# Redesigning a nanobody against a Hafnia pilin

The target is Type-1A pilin from Hafnia: MSLNKSVLCLALSLAAFSQCSMAKDGTINFTGSIVESPCVVSRDTQYQDVNLGEVQSSTFVQAKDTSAFKDFNIDLEECNTTTLKNANVTFRGTSDDIDTDLLAVGGEAGAAKGVGIEITDQSGAIVSMNKASSDMSLVNGQNILYFKARYKATKVPVVSGHANAQADFQIAYK

The starting nanobody, numbered sequentially along its chain: QVQLVESGGGLVQPGRSLRLSCAASGYTDSIGLMAWYRQAPGKQRELVASIISDDKRKYADSVKGRFTISRDNGKNTVYLQMNSLKPEDTAVYYCNVLNRDYWGQGTQVTVSS

Modelled complex:
């Protein structure tokens, strides 16, 4: 009549086992952010035409010869620079086959050949197609992102014709 | 290098006028964008007015109809005519021409009775 003490030791071992089953089997890390646009692109500059003018083909004597610059800008409104204080711009479009920094012109019958469109920032630094520009500092409220555009010869003699192109733009804030 | 010299600030009564000037030197080419900014005490710098090479002008809403930006086409000089001045126009005024990281000492405008 002294076998009842053995049952008590087994009950204590079962309680210790239940704590081990609470260990985690793995970790999932969720990352991300919720953002608002720091600025509003003004309607007047969101969709715009830039007239590069009529340029004589004789202006282009050798490759890399250029026309005069024409200004254009992207106006930002209601900027909040509490968190994000800089912007850059990517111009997206078809690159010239010879000089991939340039926006391709033409593609239709009667189009000019041997030129592309060069975009620069205010300092004259090239803004390559499909690549981000240098960062531009923002202030609260209104900002002006200023660019210049011109024709640039890729091959001579340049063939005269219409020299039209289209690009989209995307602004990154940082 | 590039030099920006602002002038024409001062102490004036509300409702009066001032004309600011900015001379830019150290450039070999004509300047495309010229602009006026201001910074009031304890506030961040803000754009006041801008003018580009084809004389297209833009103004902050707070100054529209009261301020006029202009430039001398033969000189790299920009002007800001400030009419109907208000106490809230009190600030240091800066011009900027090409690089937003180049800031002069500015010119103080104080509007008070």
């Amino acid at each position: 009549m002294s076998l009842n003490k053995s049952v008590l030791c087994l009950a204590l071992s079962l309680a210790a086992f239940s704590q081990c089953s609470m260990a985690k089997d793995g970790t999932i890390n969720f990352t991300g952010s919720i953002v608002e646009s720091p600025c509003v692109v003004s309607r007047d500059t969101q969709y715009q035409d830039v007239n590069l003018g009529e340029v004589q083909s004789s202006t282009f004597v050798q490759a890399k010869d250029t026309s005069a610059f024409k200004d254009f800008n992207i106006d930002l409104e209601e900027c909040n620079t509490t968190t994000l204080k800089n912007a850059n711009v990517t111009f997206r479009g078809t690159s010239d086959d010879i000089d991939t920094d340039l926006l391709a012109v033409g593609g239709e019958a009667g189009a000019a050949k041997g030129v592309g469109i060069e975009i620069t920032d205010q300092s004259g630094a090239i803004v390559s197609m499909n690549k981000a520009s240098s960062d531009m500092s923002l202030v609260n409220g209104q900002n002006i992102l200023y660019f210049k555009a011109r024709y640039k010869a890729t091959k001579v003699p340049v063939v005269s014709g219409h020299a039209n192109a289209q690009a989209d733009f995307q602004i990154a804030y940082k | 290098q590039v030099q920006l010299v602002e002038s024409g600030g001062g102490l004036v009564q509300p409702g009066r006028s001032l004309r600011l000037s900015c001379a830019a030197s150290g450039y070999t080419d004509s300047i495309g964008l010229m602009a006026w900014y201001r910074q009031a005490p304890g506030k961040q710098r803000e754009l006041v007015a801008s003018i580009i090479s084809d004389d297209k002008r833009k103004y902050a809403d707070s100054v529209k109809g009261r301020f006029t930006i202009s430039r001398d086409n033969g000189k790299n000089t920009v002007y800001l005519q400030m009419n109907s001045l208000k106490p809230e126009d009190t600030a240091v005024y800066y011009c900027n021409v090409l690089n937003r990281d180049y800031w002069g000492q500015g010119t103080q405008v104080t509007v008070s009775s």

Every structure here, and every gain or loss in binding, is a computed estimate rather than a measurement.

1. Q: The binder's Lys58, in CDR2, packs against the target's Asp75 and forms a salt bridge with it. Does arginine in place of Lys58 improve predicted binding? A: No, it drops, and the complex cannot be modelled reliably. The positive charge is kept, so arginine's broader tip may be the poor fit. The starting design remains the parent, the best so far and the base for the next trial.

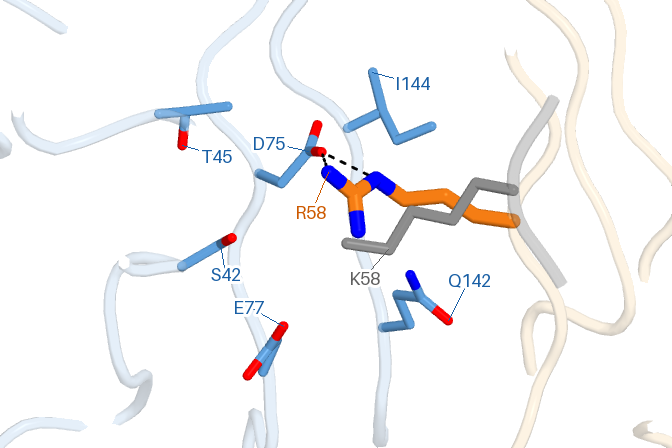
Arginine in place of Lys58 near the target's Asp75, with the old side chain gray, the new one orange and target residues blue. Only one of the repeated predictions is pictured each time, with dashes for its possible hydrogen bonds; the discussion ignores those that don't recur across predictions.

2. Q: The binder's Ile52, in CDR2, rests against the target's Tyr146. Is a variant with tryptophan in its place expected to bind worse? A: Yes, worse, with no dependable docking position. The large double ring probably needs more room than this spot offers.

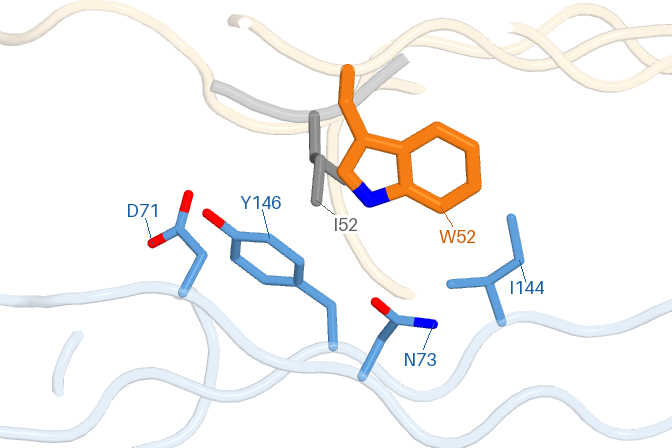
Tryptophan in place of Ile52, with the target's Asp71, Asn73 and Tyr146.

3. Q: The binder's Gly32, in CDR1, only grazes the target's Asp71 and Tyr146. With isoleucine in its place, does the modelled binder hold on as well as before? A: No, less well, and its placement becomes uncertain. A branched side chain may crowd the interface or restrict a backbone that glycine leaves flexible.

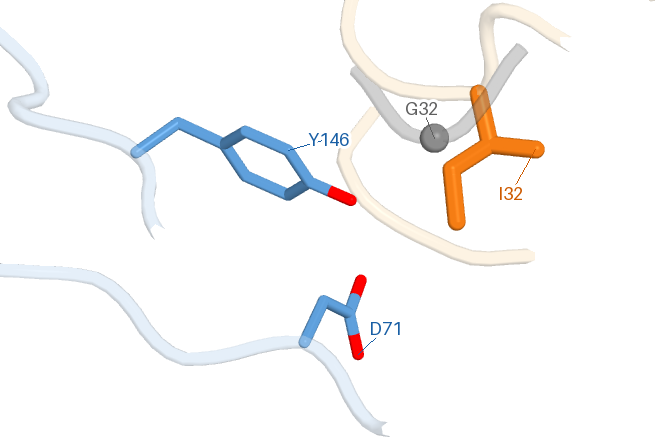
Isoleucine in place of Gly32, with the target's Asp71 and Tyr146.

4. Q: Is histidine in place of the binder's Gly32, at that same light contact with the target's Asp71 and Tyr146, predicted to raise, reduce or preserve affinity? A: To reduce it, again without a trustworthy model. A polar ring and a greasy branch both lose here, suggesting a problem of space or backbone shape.

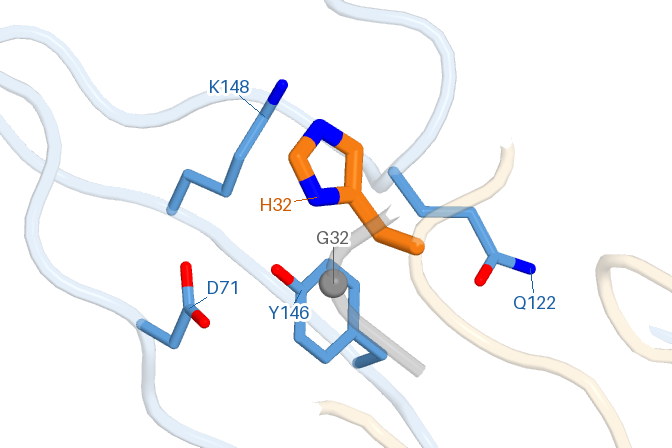
Histidine in place of Gly32, with the target's Asp71, Gln122 and Tyr146.

5. Q: The binder takes isoleucine in place of Leu33 in CDR1, plus tyrosine in place of Leu98 and serine in place of Arg100 in CDR3. Leu33 packs against the target's Ile144 and Tyr146, Leu98 leans on its Gln122 and makes a backbone hydrogen bond there, and Arg100 bonds to its Ser137 backbone. Is predicted binding weaker than the parent's? A: Yes, weaker. No clear arrangement emerges, and the blame cannot be assigned to any one replacement.

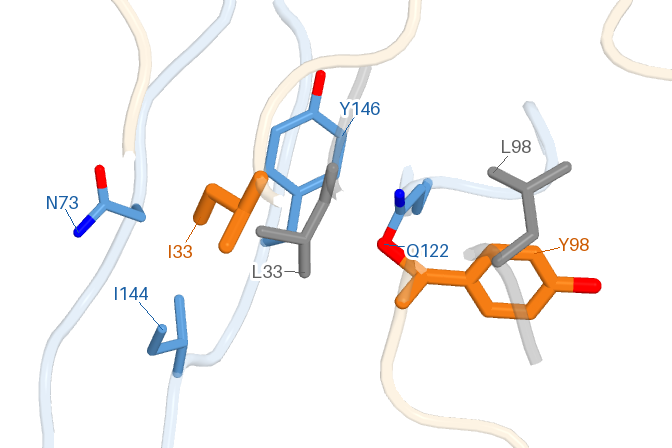
Isoleucine in place of Leu33 and tyrosine in place of Leu98, with the target's Gln122, Ile144 and Tyr146.

6. Q: The binder's Gly32 skims the target's Asp71 and Tyr146, while Ser53 hydrogen-bonds to that aspartate and Asp101 brushes the target's Ser137. Do arginine in place of Gly32, lysine in place of Ser53 and serine in place of Asp101 improve computed binding? A: No, it worsens, and the docking is unresolved. Positive charge near an aspartate sounds attractive, but two long side chains may not fit.

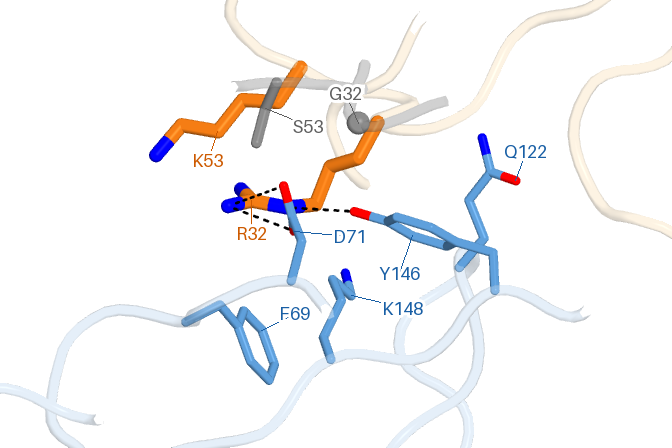
Arginine in place of Gly32 and lysine in place of Ser53, with the target's Asp71 and Tyr146.

7. Q: The binder's Ser50, in CDR2, makes only faint contact with the target's Ile144. Is arginine in its place expected to bind worse? A: Yes, worse, with no reliable complex. Burying a charge beside a hydrophobic side chain is a plausible cost.

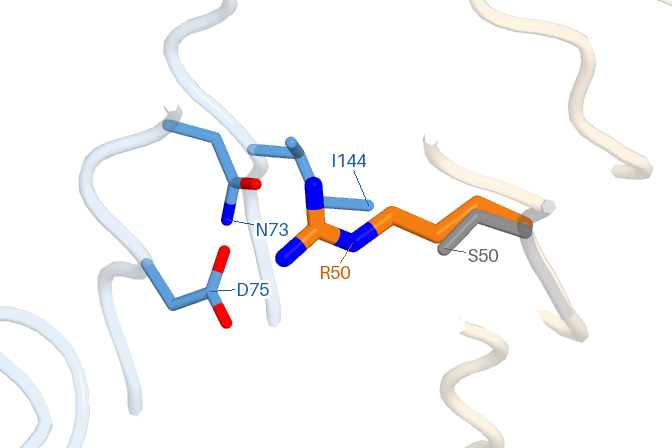
Arginine in place of Ser50, laid onto the parent's pose, with the target's Asn73, Asp75 and Ile144.

8. Q: The binder's Leu33 sits against the target's Ile144 and Tyr146, while Leu98 packs and bonds with the target's Gln122, which Asn99 just reaches. With proline in place of Leu33, methionine in place of Leu98 and leucine in place of Asn99, does the modelled grip hold up? A: No, it weakens, and the binder finds no settled position. Proline removes a backbone hydrogen-bond donor, though any of the three could be responsible.

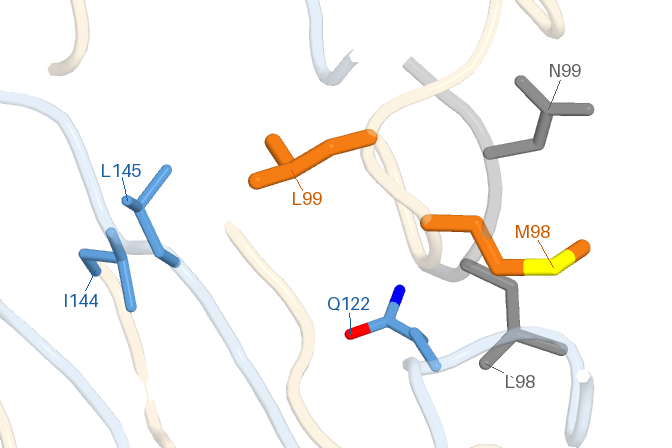
Leucine in place of Asn99 and methionine in place of Leu98, laid onto the parent's pose, with the target's Gln122 and Ile144.

9. Q: The binder's Arg100 hydrogen-bonds to the backbone of the target's Ser137. Is tyrosine in its place affinity-enhancing, affinity-reducing or neutral in the prediction? A: Affinity-reducing. A stiff ring may fit poorly here, but the model is too uncertain to show why.

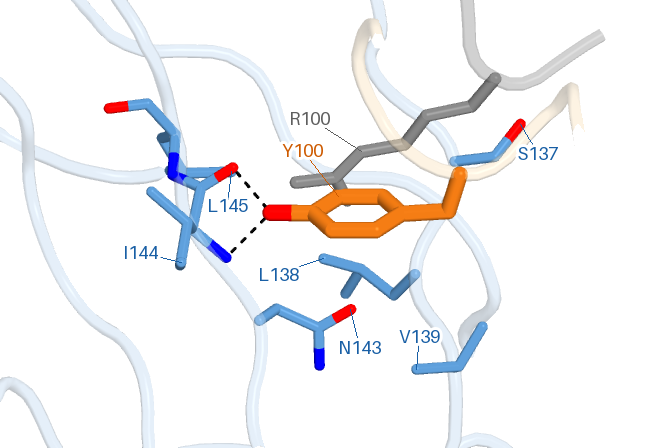
Tyrosine in place of Arg100, with the target's Ser137, Val139 and Ile144.

10. Q: The binder takes arginine in place of Gly32, phenylalanine in place of Leu33 and leucine in place of Ser50. Leu33 packs against the target's Ile144 and Tyr146, and the other two have only glancing contacts nearby. Is this variant predicted to bind less well than the parent? A: Yes, less well, and no convincing complex forms. All three add bulk around one patch, which may overfill it.

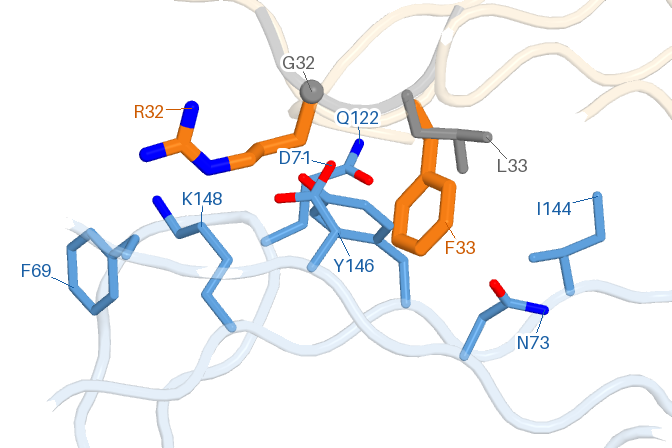
Arginine in place of Gly32 and phenylalanine in place of Leu33, laid onto the parent's pose, with the target's Asp71, Ile144 and Tyr146.

11. Q: Does asparagine in place of the binder's Ser50, at the edge of the target's Ile144, improve predicted binding? A: No, it falls, and the docking is doubtful. An amide larger than serine may find no hydrogen-bond partner against that nonpolar surface.

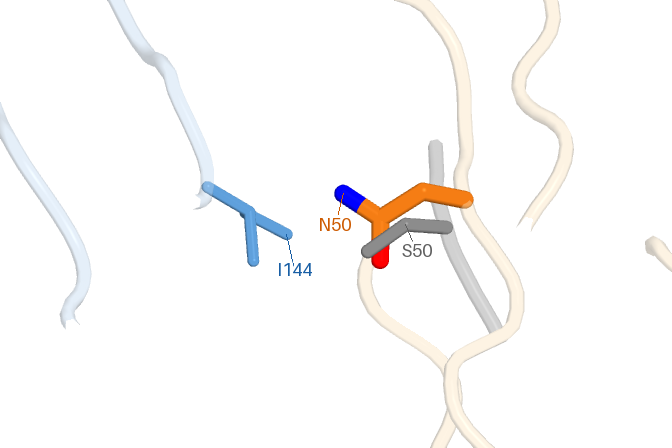
Asparagine in place of Ser50, with the target's Ile144.

12. Q: Is glycine in place of the binder's Leu33, which packs against the target's Ile144 and Tyr146, expected to bind worse? A: No, far better, and this becomes the parent. Gly33 makes a backbone hydrogen bond to the target's Gln122. The binder's Ile52, Val97 and Leu98 gain packing against the target's Asn73, Gln122 and Ile144, respectively. Some contacts go, including the hydrogen bond from the binder's Ser53 to the target's Asp71. Leucine, despite its contacts, was probably keeping the surfaces from settling together.

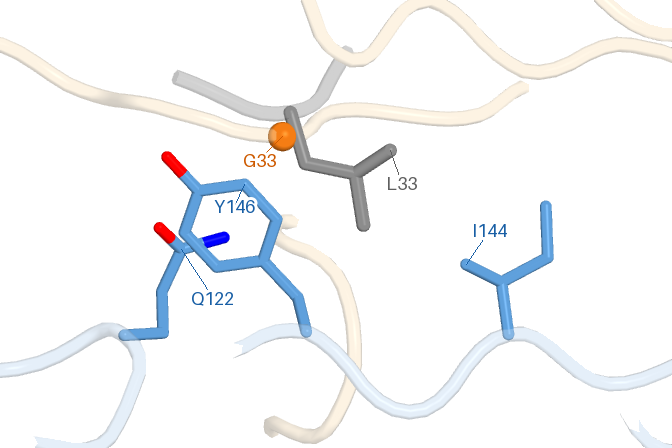
Glycine in place of Leu33, with the target's Gln122, Ile144 and Tyr146.

13. Q: The binder's Ile52 now lies against the target's Asn73 and Tyr146. With threonine in its place, does the modelled binder hold on as well? A: No, less well. Thr52 keeps the Tyr146 contact but loses Asn73, perhaps for lack of reach. The binder's Ser53 regains its bond to the target's Asp71, while the binder's Asp54 comes close to that like charge.

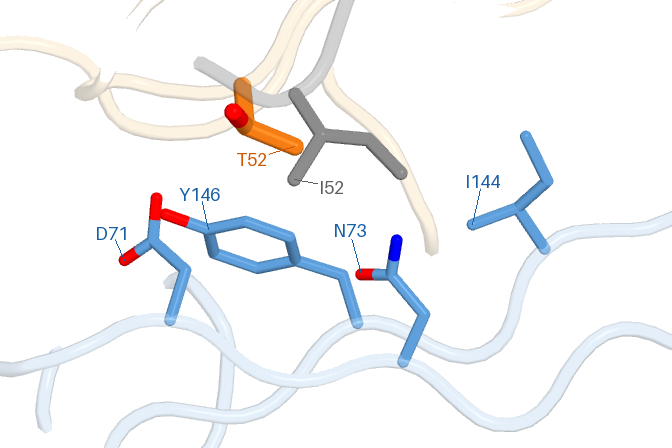
Threonine in place of Ile52, with the target's Asp71, Asn73 and Tyr146.

14. Q: Is asparagine in place of the binder's Ile52, against the same Asn73 and Tyr146 of the target, predicted to enhance, reduce or preserve affinity? A: To enhance it, so the replacement is carried forward. Asn52 hydrogen-bonds to Asn73 and packs against the target's Asp71 and Tyr146. The binder's Ser53 and Asp54 behave as they do with threonine, so the likely advantage is an amide that reaches polar partners without tryptophan's bulk.

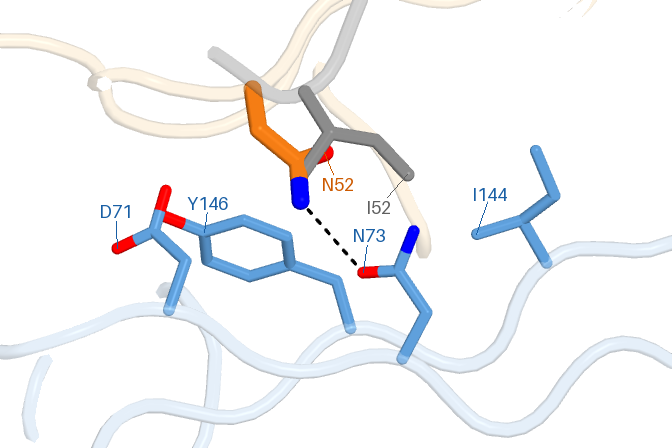
Asparagine in place of Ile52, with the target's Asp71, Asn73 and Tyr146.

15. Q: The binder's Leu98 now packs against the target's Ile144 and Tyr146, and its backbone bonds to the target's Gln122. With valine in its place, is computed binding weaker than the parent's? A: Yes, far weaker, and the complex no longer models reliably. With these neighbours, the shorter side chain may leave the hydrophobic patch underfilled.

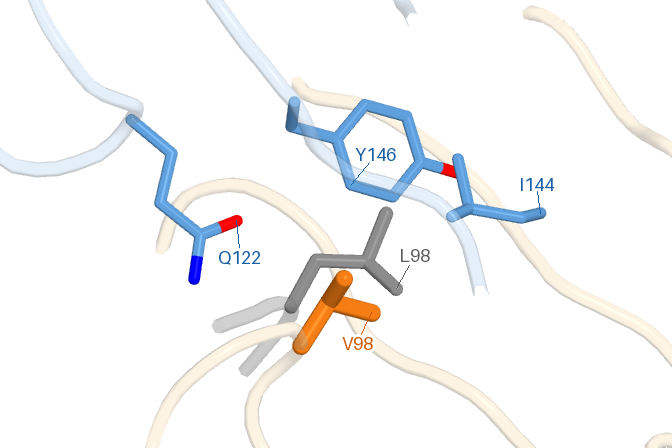
Valine in place of Leu98, with the target's Gln122, Ile144 and Tyr146.

16. Q: Does phenylalanine in place of the binder's Ser50, still hardly in contact with the target's Ile144, improve predicted binding? A: No, it declines. Phe50 packs against the target's Asn73, Ile144 and Tyr146, but the binder's Asn52 loses its bond to Asn73 and its contact with Tyr146. The ring may be crowding a patch that the binder's Leu98 already covers.

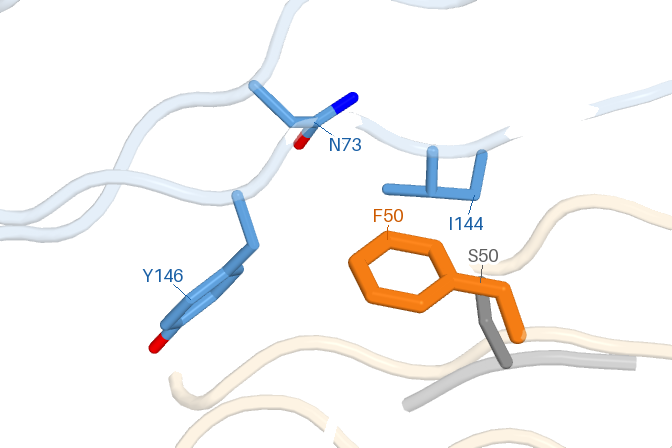
Phenylalanine in place of Ser50, with the target's Asn73, Ile144 and Tyr146.

17. Q: The binder takes phenylalanine in place of Ser50, valine in place of Leu98 and leucine in place of Arg100. Ser50 skims the target's Ile144, Leu98 covers its Ile144 and Tyr146, and Arg100 now just brushes its Gln122 and Ser123. Is this variant expected to bind worse? A: No, better, and all three pass into the parent. Phe50 packs against Ile144 and Tyr146, Val98 keeps Ile144 and the backbone bond to Gln122, and Leu100 rests on Gln122 and Ser123. The binder's Asn52 leaves the target's Tyr146 and switches its hydrogen bond from Asn73 to Asp71. Two of these replacements lose alone, so perhaps valine makes room for the ring while the ring fills the gap. Leu100 is never tested alone, and its share is unknown.

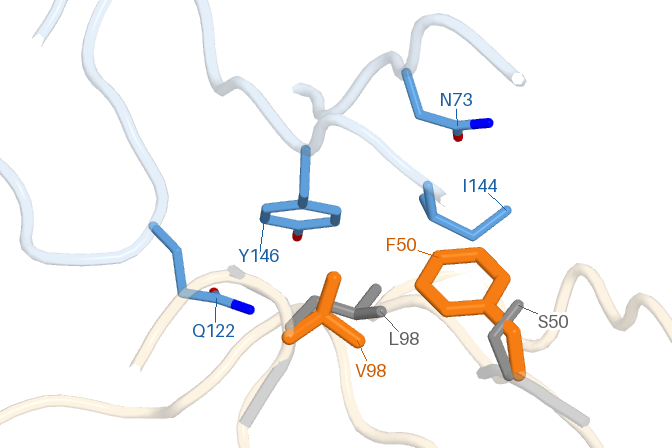
Valine in place of Leu98 and phenylalanine in place of Ser50, with the target's Gln122, Ile144 and Tyr146.

18. Q: The binder's Gly33 now makes backbone hydrogen bonds to the target's Gln122 and Tyr146. With isoleucine in its place, is the modelled hold as good as before? A: No, it is far weaker, and the parent stands. Ile33 packs against Tyr146, but both bonds vanish. The binder's Phe50 loses Tyr146 and its Asn52 loses the target's Asp71, suggesting that a side chain here wedges the surfaces apart.

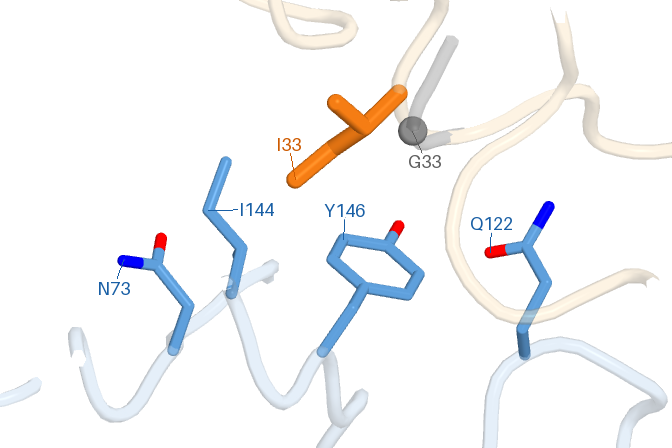
Isoleucine in place of Gly33, with the target's Gln122, Ile144 and Tyr146.

The best design comes from trial 17 and carries Gly33, Phe50, Asn52, Val98 and Leu100. It has a confidently modelled interface and is predicted to bind far better than the start.

Its sequence is: QVQLVESGGGLVQPGRSLRLSCAASGYTDSIGGMAWYRQAPGKQRELVAFINSDDKRKYADSVKGRFTISRDNGKNTVYLQMNSLKPEDTAVYYCNVVNLDYWGQGTQVTVSS

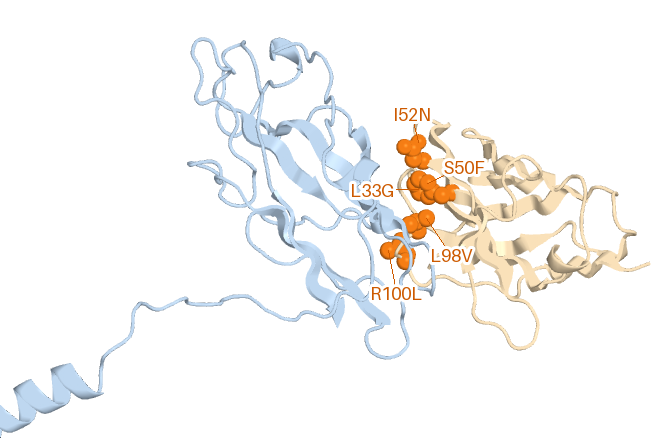
The whole final complex, with the target pale blue, the binder pale orange and side chains that differ from the start as orange spheres.

So what does this pilin want from a binder? The predictions favor close backbone contact and carefully shared packing around the target's Ile144, Tyr146 and Gln122. Glycine at binder position 33 gives the largest gain, apparently by letting the backbone approach. Phe50 and Val98 cover the hydrophobic patch, with Leu100 against the target's Gln122 and Ser123. These three are favored as a set, since the first two each lose alone.

Around that core, the predictions favor modest polar side chains at binder positions 52 and 53, asparagine and serine, facing the target's Asp71, and lysine at 58 for its Asp75. In the final model, the binder's Asn99 also bonds to the backbone of the target's Ile144 and Tyr146, while the framework's Leu47 packs against the target's Gln142 and Ile144.

On the binder, they argue against bulk at 32 or 33, tryptophan or threonine at 52, arginine or asparagine at 50, arginine at 58 and tyrosine at 100, though most of these were tried only on the starting design.